The target was glutathione S-transferase: MKLYYTPGVCSMAVHIALREAGLPVTLAKVDLLRHKLAEPENGTDDYYTINPRGYVPLLQLDDGSRHTEAASLLQYIADLVPERALLPAAGTRERLEATGWITLVSTELHKVFSPWLWHKETAQSTQDECKARLHRRFSELDQHLQTRHYLMGDTFTVADAYCFTIVGWARILKLPLNDYPALQQYLSRVAARPAVQEAMRAEGLVRD

The starting design was a 70-residue minibinder: GMSEEEAEQLFDESIDEIAEFMANGDEASEEELEAHEAEMGEIADELFDEGHEELVTLFRFAMELYAAHH

Predicted starting complex, target first:
Amino acid sequence: MKLYYTPGVCSMAVHIALREAGLPVTLAKVDLLRHKLAEPENGTDDYYTINPRGYVPLLQLDDGSRHTEAASLLQYIADLVPERALLPAAGTRERLEATGWITLVSTELHKVFSPWLWHKETAQSTQDECKARLHRRFSELDQHLQTRHYLMGDTFTVADAYCFTIVGWARILKLPLNDYPALQQYLSRVAARPAVQEAMRAEGLVRD
Amino acid sequence: GMSEEEAEQLFDESIDEIAEFMANGDEASEEELEAHEAEMGEIADELFDEGHEELVTLFRFAMELYAAHH
């Protein structure tokens, strides 16, 4: 499989999941500012020839098919290696809860951050509302994590790969996490996982 | 050396500079992009040399994330 990625953006959640799954993956770095591949393919570096929408992540399977949407890719990767328990079994109440967390990260965290807080032209009242909503969700996550190592309890799932990736943006956008000590401990706990360290080093975000 | 508070201030100011530059990133020449990247690289090197490795990691995130959303 080949993952088209940009360091530190939502594609990092999928990269972490692949490392946690122990699945072999070829990484293809995309410069999203220039819409170019770092390493040309088929005589071109134009990323639009790979994905007409220009987004990452894009996961190319061994049959050559191409698939997008981080939330969908996380569930697919987890189901390739059910013995690793990166997601509860399909059809269980536990699966419903885990996909609920993936959906919450996507809709209540990721899409509240993006695109609004990255753009200076976003109205200040909108930025303030986005930040207020994120602080409420951080408070809820902090309370949930006071008695749990991960979102689902003692077991890491692909929901944690996504949550870690997105909440990790908070300091960059000047959303202080000082009031959320359990959430901070959780972020450190996920960051310390060998597969997460491998992903971040391969993306050039952490030094050896 | 640089204190923790001084490093946090440099980080916060540099993030504002990245955000401002990327708000007009479509209008930047290739020379302007290269100069911006070099300046940000110097800041990252300073934070690393002063022992602020967590801020260096976050700074690398910031450069990629603002570029991705420009």

The binder's third helix lay against a largely nonpolar surface that included target V9, W118, W169, I172 and L205. Around it stood the target's basic residues R34, K120, R171, K174 and R207, most of them paired with acidic side chains from the binder's first two helices. All structures and effects on binding described here were computed with a predictive model, and none was measured. Each trial mutated the working design, meaning the highest-ranked sequence up to that point.

## Trial 1: I15W and Y66W

Binder I15 grazed target I172 and K174, while binder Y66 rested against target W118. With tryptophan at both positions, the predicted effect was strongly negative, and the starting sequence stayed. The model could not place this variant reliably. Crowding by the larger rings was plausible, but there were no contacts to confirm it.

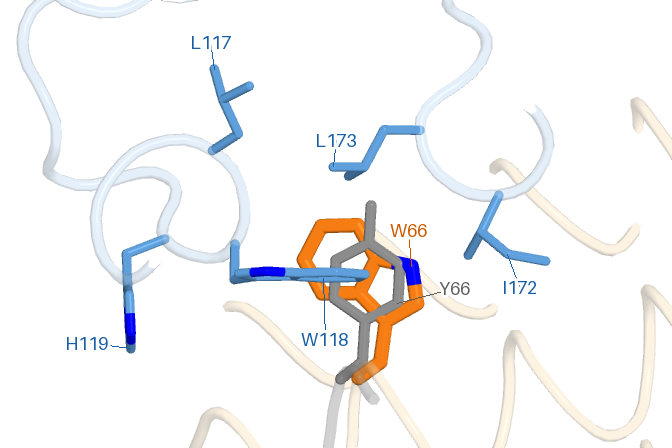
Y66W, with the old side chain in gray, the new one in orange, and target residues including W118, H119 and I172 in blue. In every panel, a dashed line is a polar contact in that particular model; the description keeps to bonds found in a majority of the models.

## Trial 2: A19V and Y66T

Binder A19 sat at the edge of target K120, and Y66 again started against target W118. This pair ranked far lower and was dropped. No dependable bound structure emerged. Both trials had replaced Y66, suggesting that tyrosine suited its spot, though neither separated it from the accompanying mutation.

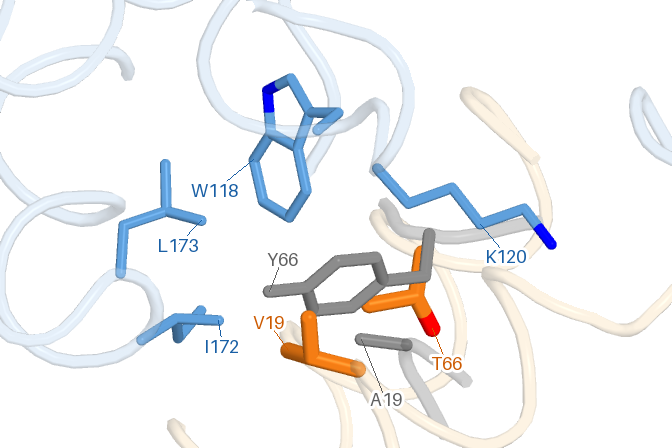
Y66T and A19V with target W118, K120, I172 and L173.

## Trial 3: D12Q and A67W

Binder D12 formed a salt bridge with target R171 and a backbone hydrogen bond with K174, while binder A67 touched target L33. The ranking hardly moved, so neither mutation was kept. Q12 gave up the salt bridge but hydrogen-bonded to K174, and W67 stayed against target L33. The lost charge pair may have been dispensable, or offset by new contacts from binder H69 and H70.

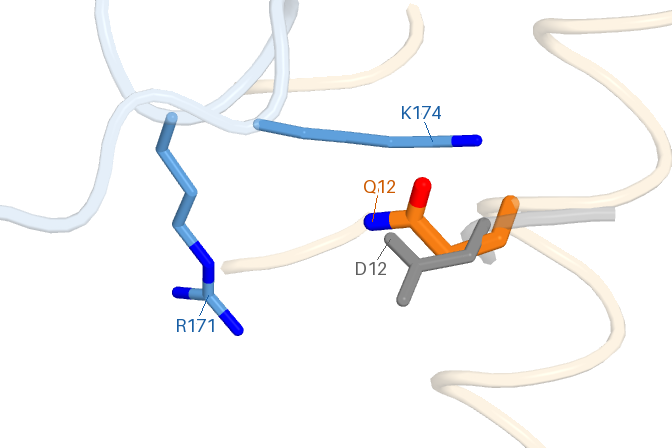
D12Q beside target R171 and K174.

## Trial 4: E20D and A68F

Binder E20 paired with target K120, and binder A68 lay against target L32. The predicted effect was neutral, leaving the working design unchanged. The shorter D20 preserved the salt bridge, while F68 reached beyond L32 to target V9, Y55 and V56. The contacts did not explain why that extra packing brought no net gain.

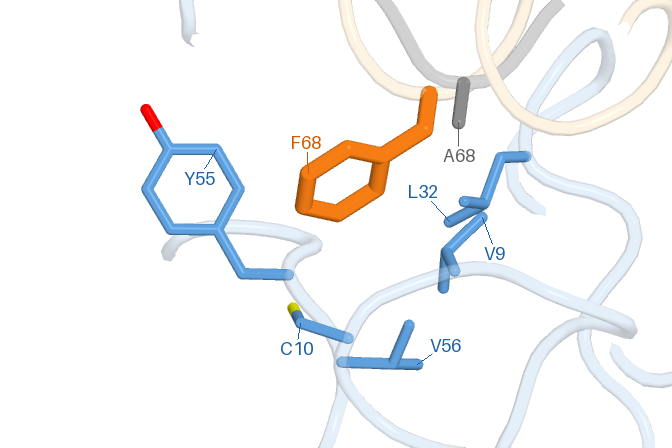
A68F among target V9, C10, L32, Y55 and V56.

## Trial 5: Q9E

Q9, on the binder's first helix, had no lasting contact with the target. Glutamate there ranked about level and was not adopted. It found no partner either, suggesting that extra negative charge did little when out of reach of the target's basic residues.

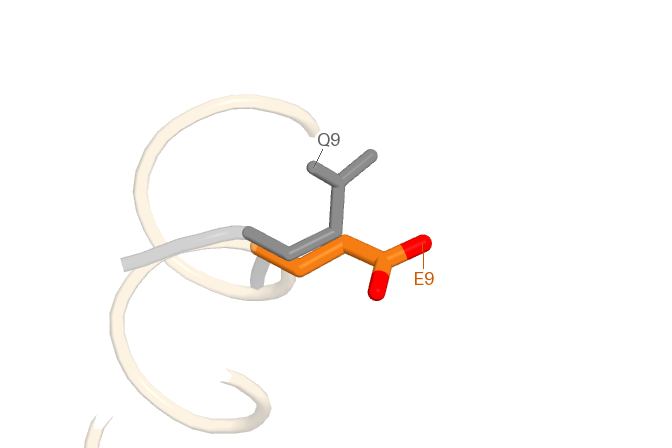
Q9E, with no target residue near enough to be drawn.

## Trial 6: E64H

E64, on the binder's third helix, leaned against target P7. The calculation favored histidine, and E64H entered the working design. H64 touched target T6 as well as P7. Elsewhere, binder I15 settled against target I172, and binder H69 against target P115. A flat, mostly neutral ring probably suited this uncharged stretch of loop better than a carboxylate did.

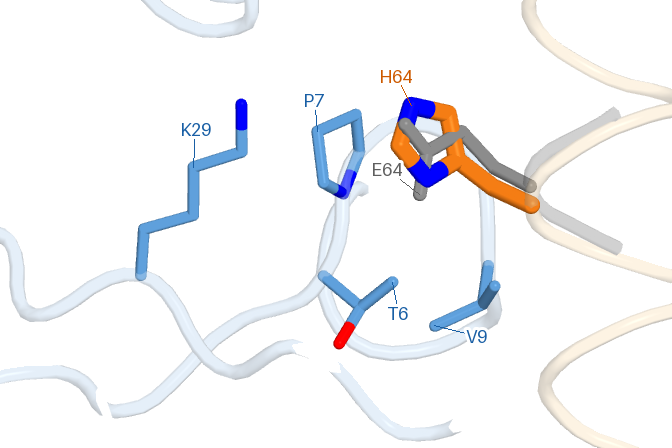
E64H near target T6, P7, V9 and K29.

## Trial 7: E30W and T57M

Binder E30 made a salt bridge with target R34. Binder T57 hydrogen-bonded to the backbone of target L205 and nestled against L205 and V206. The double mutation was strongly disfavored and discarded.

W30 still touched R34, and M57 reached target M200, L205 and V206, but both polar interactions vanished. Binder F61 also lost contact with M200. Nonpolar bulk seemed a poor substitute for those interactions, although the cost could not be assigned to either site.

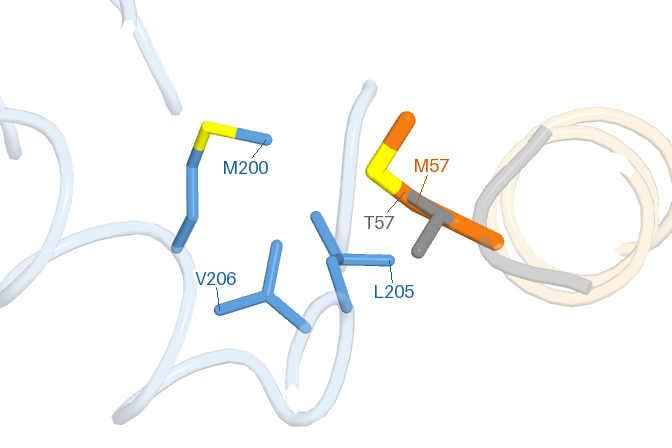
T57M with target M200, L205 and V206.

## Trial 8: A23K and T57W

Binder A23 touched target K120, while T57 held its hydrogen bond to the target's L205 backbone. The variant ranked lower and was set aside. K23 contacted target E121, and binder E20 lost its bridge to K120. W57 lay along target L205 through R207 without the hydrogen bond. Both replacements of T57 had removed that bond, a possible shared cause, and here a new salt bridge from binder E53 to R207 did not rescue the design.

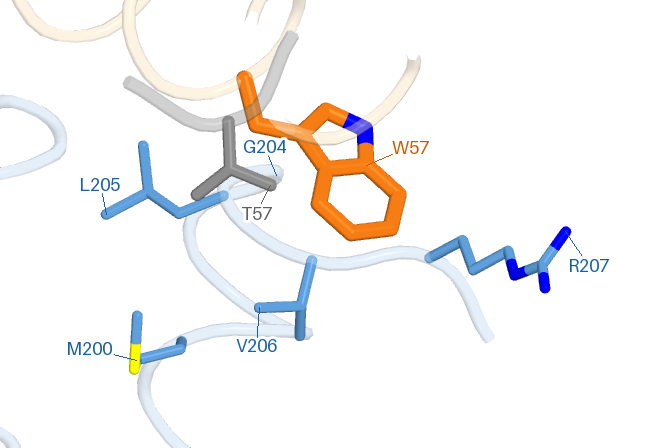
T57W alongside target M200 and G204 through R207.

## Trial 9: E20Y and E30N

Binder E20 and E30 formed salt bridges with target K120 and R34, respectively. Replacing both had a negative predicted effect, so the glutamates stayed. Y20 made no steady contact, and N30 only brushed R34. The simplest reading was that at least one of these charge pairs helped hold the interface together.

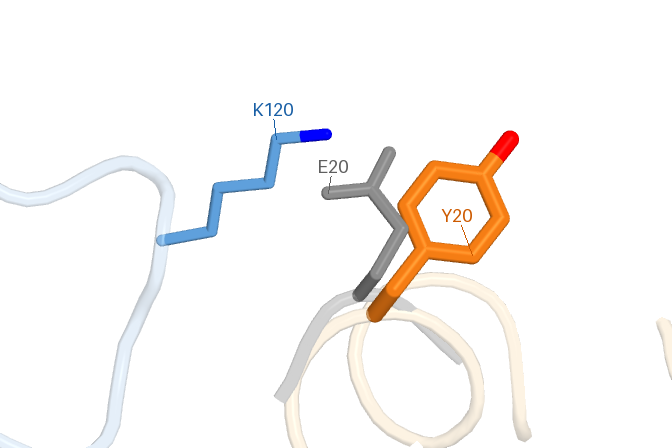
E20Y and target K120.

## Trial 10: F11E and H70V

Binder F11 lay against target R171, and the binder's terminal H70 touched target L33. The calculation heavily disfavored this combination, and it went no further.

E11 gained a salt bridge to R171, but binder E8 and D12 both lost theirs, with D12 pairing with target K174. V70 now made a backbone hydrogen bond with target S114. Another acid near R171 may have competed with its neighbors and shifted the binder, though H70V could also have contributed.

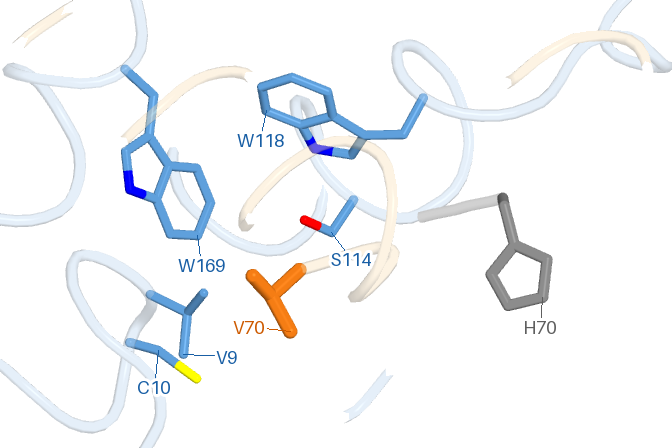
H70V, with the old binder overlaid on the new pose, near target V9, S114, W118 and W169.

## Trial 11: F48W and A67S

Binder F48 rested on target R207, and binder A67 on target L33. The calculation showed no real preference, and the working design stood. W48 maintained the R207 contact, while S67 only skimmed L33, and some packing elsewhere loosened. Either aromatic ring seemed able to offer a suitable face to the arginine.

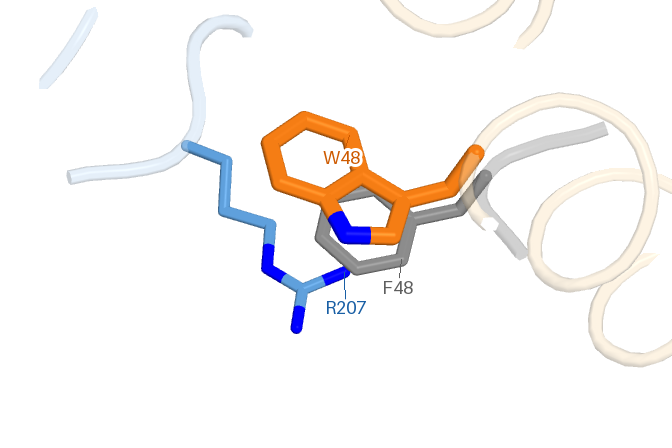
F48W next to target R207.

## Trial 12: I15L and F48I

Binder I15 sat against target I172, and F48 against target R207. These mutations lowered the ranking and were not retained. L15 touched both I172 and target K174, but I48 no longer held any target contact, and R207 paired with binder E53. Given the tolerance for W48, losing the aromatic ring was a reasonable explanation, although leucine's different shape might also have mattered.

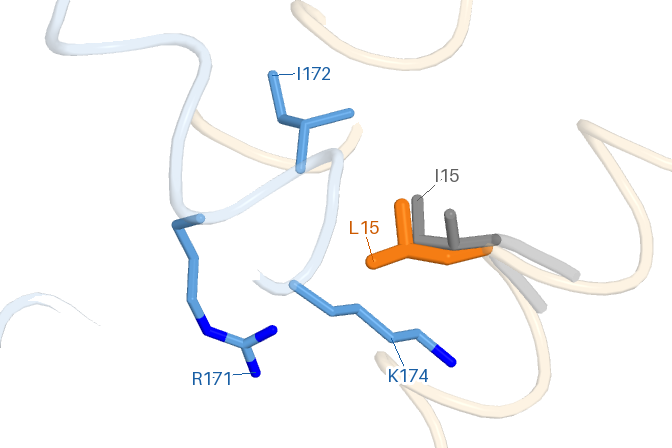
I15L with target R171, I172 and K174.

## Trial 13: L58E and L65E

On the binder's third helix, L58 touched target R171, and L65 was tucked among target V9, W118 and W169. Glutamate at both sites had a large negative predicted effect, so the leucines remained.

The new contacts looked attractive: E58 bridged to R171, and E65 hydrogen-bonded to W169 and the V9 backbone. However, stripping water from a charged group is costly, and these bonds probably could not repay that cost in such nonpolar surroundings. Binder D12 also lost its bridge to R171.

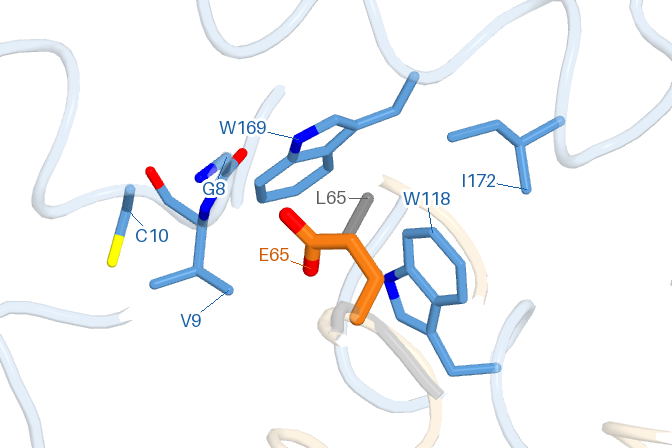
L65E among target residues including V9, W118, W169 and I172.

## Trial 14: L33R and H64W

The binder's L33, on its second helix, touched the target's own L33, while binder H64 lay on target T6 and P7. The predicted effect was positive, and both mutations joined the working design.

R33 kept the contact with target L33, presumably through its hydrocarbon stem. W64 covered T6 and P7 and extended to target K29. A broader ring fit the pattern seen with E64H, but this trial did not isolate its contribution.

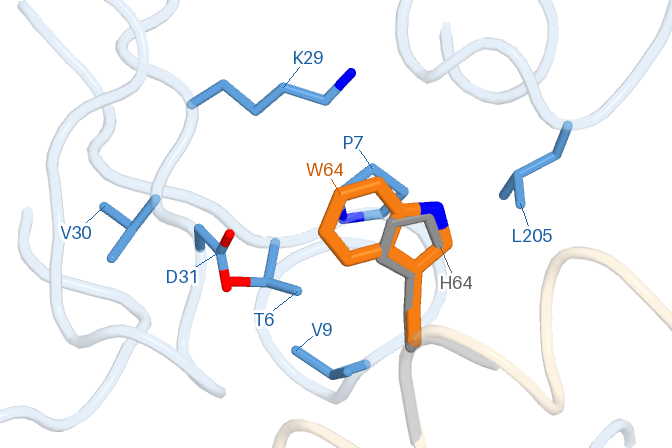
H64W with target residues including T6, P7 and K29.

## Trial 15: I15V and F61M

Binder I15 contacted target I172, and binder F61 sat amid target G8, M12, I172, M200 and L205. The variant ranked higher and became the working design.

Both new side chains touched less: V15 just grazed I172, and M61 retained only I172 and L205. Meanwhile, binder F11 reached I172, and binder D45 formed a salt bridge with target R207. Smaller or more flexible side chains may have let the helices seat better, but the local contacts alone did not explain the gain.

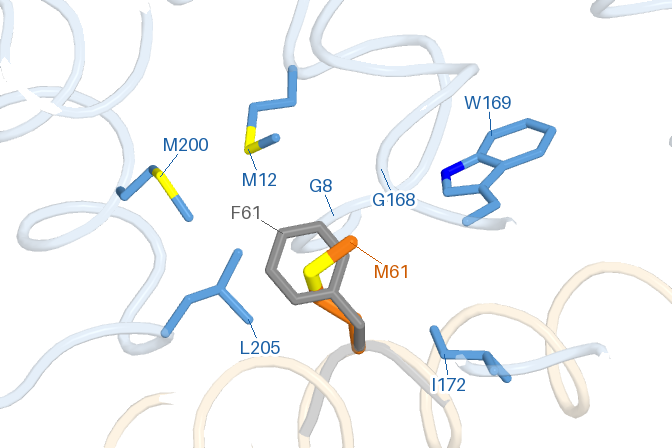
F61M with target residues including M12, I172, M200 and L205.

## Trial 16: E8F and L58S

Binder E8 formed a salt bridge with target R171, while binder L58 pressed against R171 and I172. The calculation disfavored the pair, and neither was carried forward. F8 and S58 made only glancing contact with those partners, and binder R33 lost touch with target L33. Giving up both charge pairing and nonpolar cover around R171 likely accounted for the drop.

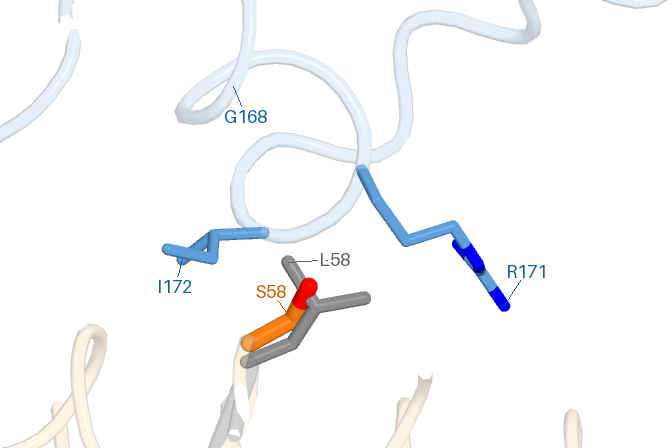
L58S near target G168, R171 and I172.

## The resulting design and the target's preferences

The best design carried I15V, L33R, F61M and E64W, and ranked far above the start in predicted binding: GMSEEEAEQLFDESVDEIAEFMANGDEASEEEREAHEAEMGEIADELFDEGHEELVTLFRMAMWLYAAHH

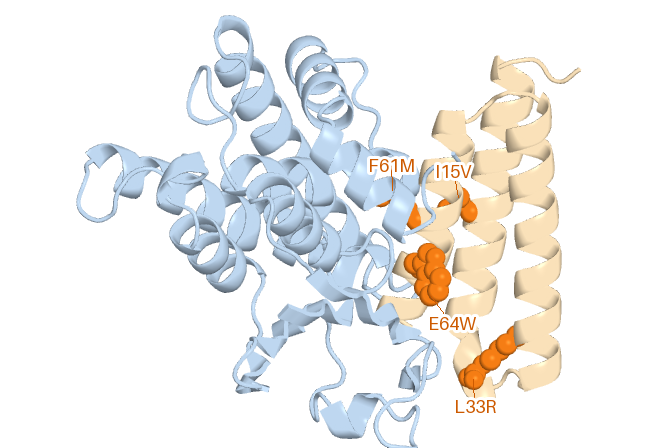
The whole final complex, with the target in pale blue, the binder in pale orange, and side chains that differ from the start as orange spheres.

The predictions favored a largely nonpolar third helix at the center of the interface. Binder L58, M61 and A62 covered target I172, L65 sat among target V9, W118 and W169, and Y66 and H69 met W118. The clearest preference was for a ring at binder position 64, against target T6 and P7: histidine helped alone, and tryptophan ranked higher still alongside L33R.

The other preferences were inferred from paired mutations and were less certain. The higher-ranked designs kept binder T57 for its hydrogen bond to the target backbone, and aromatic residues at binder positions 11 and 48 against target R171 and R207. Around the rim, they met basic residues with acids: binder E8 and D12 with target R171, D16 with K174, E20 with K120, E30 and E37 with R34, and, in the best design, D45 with R207.

The predictions disfavored variants that put acids in place of binder F11, L58 or L65, replaced Y66, enlarged T57, or removed the E20 and E30 salt bridges together. Extra contact was no guarantee of a gain, and at binder positions 15 and 61 the calculation preferred the smaller pairing of valine and methionine.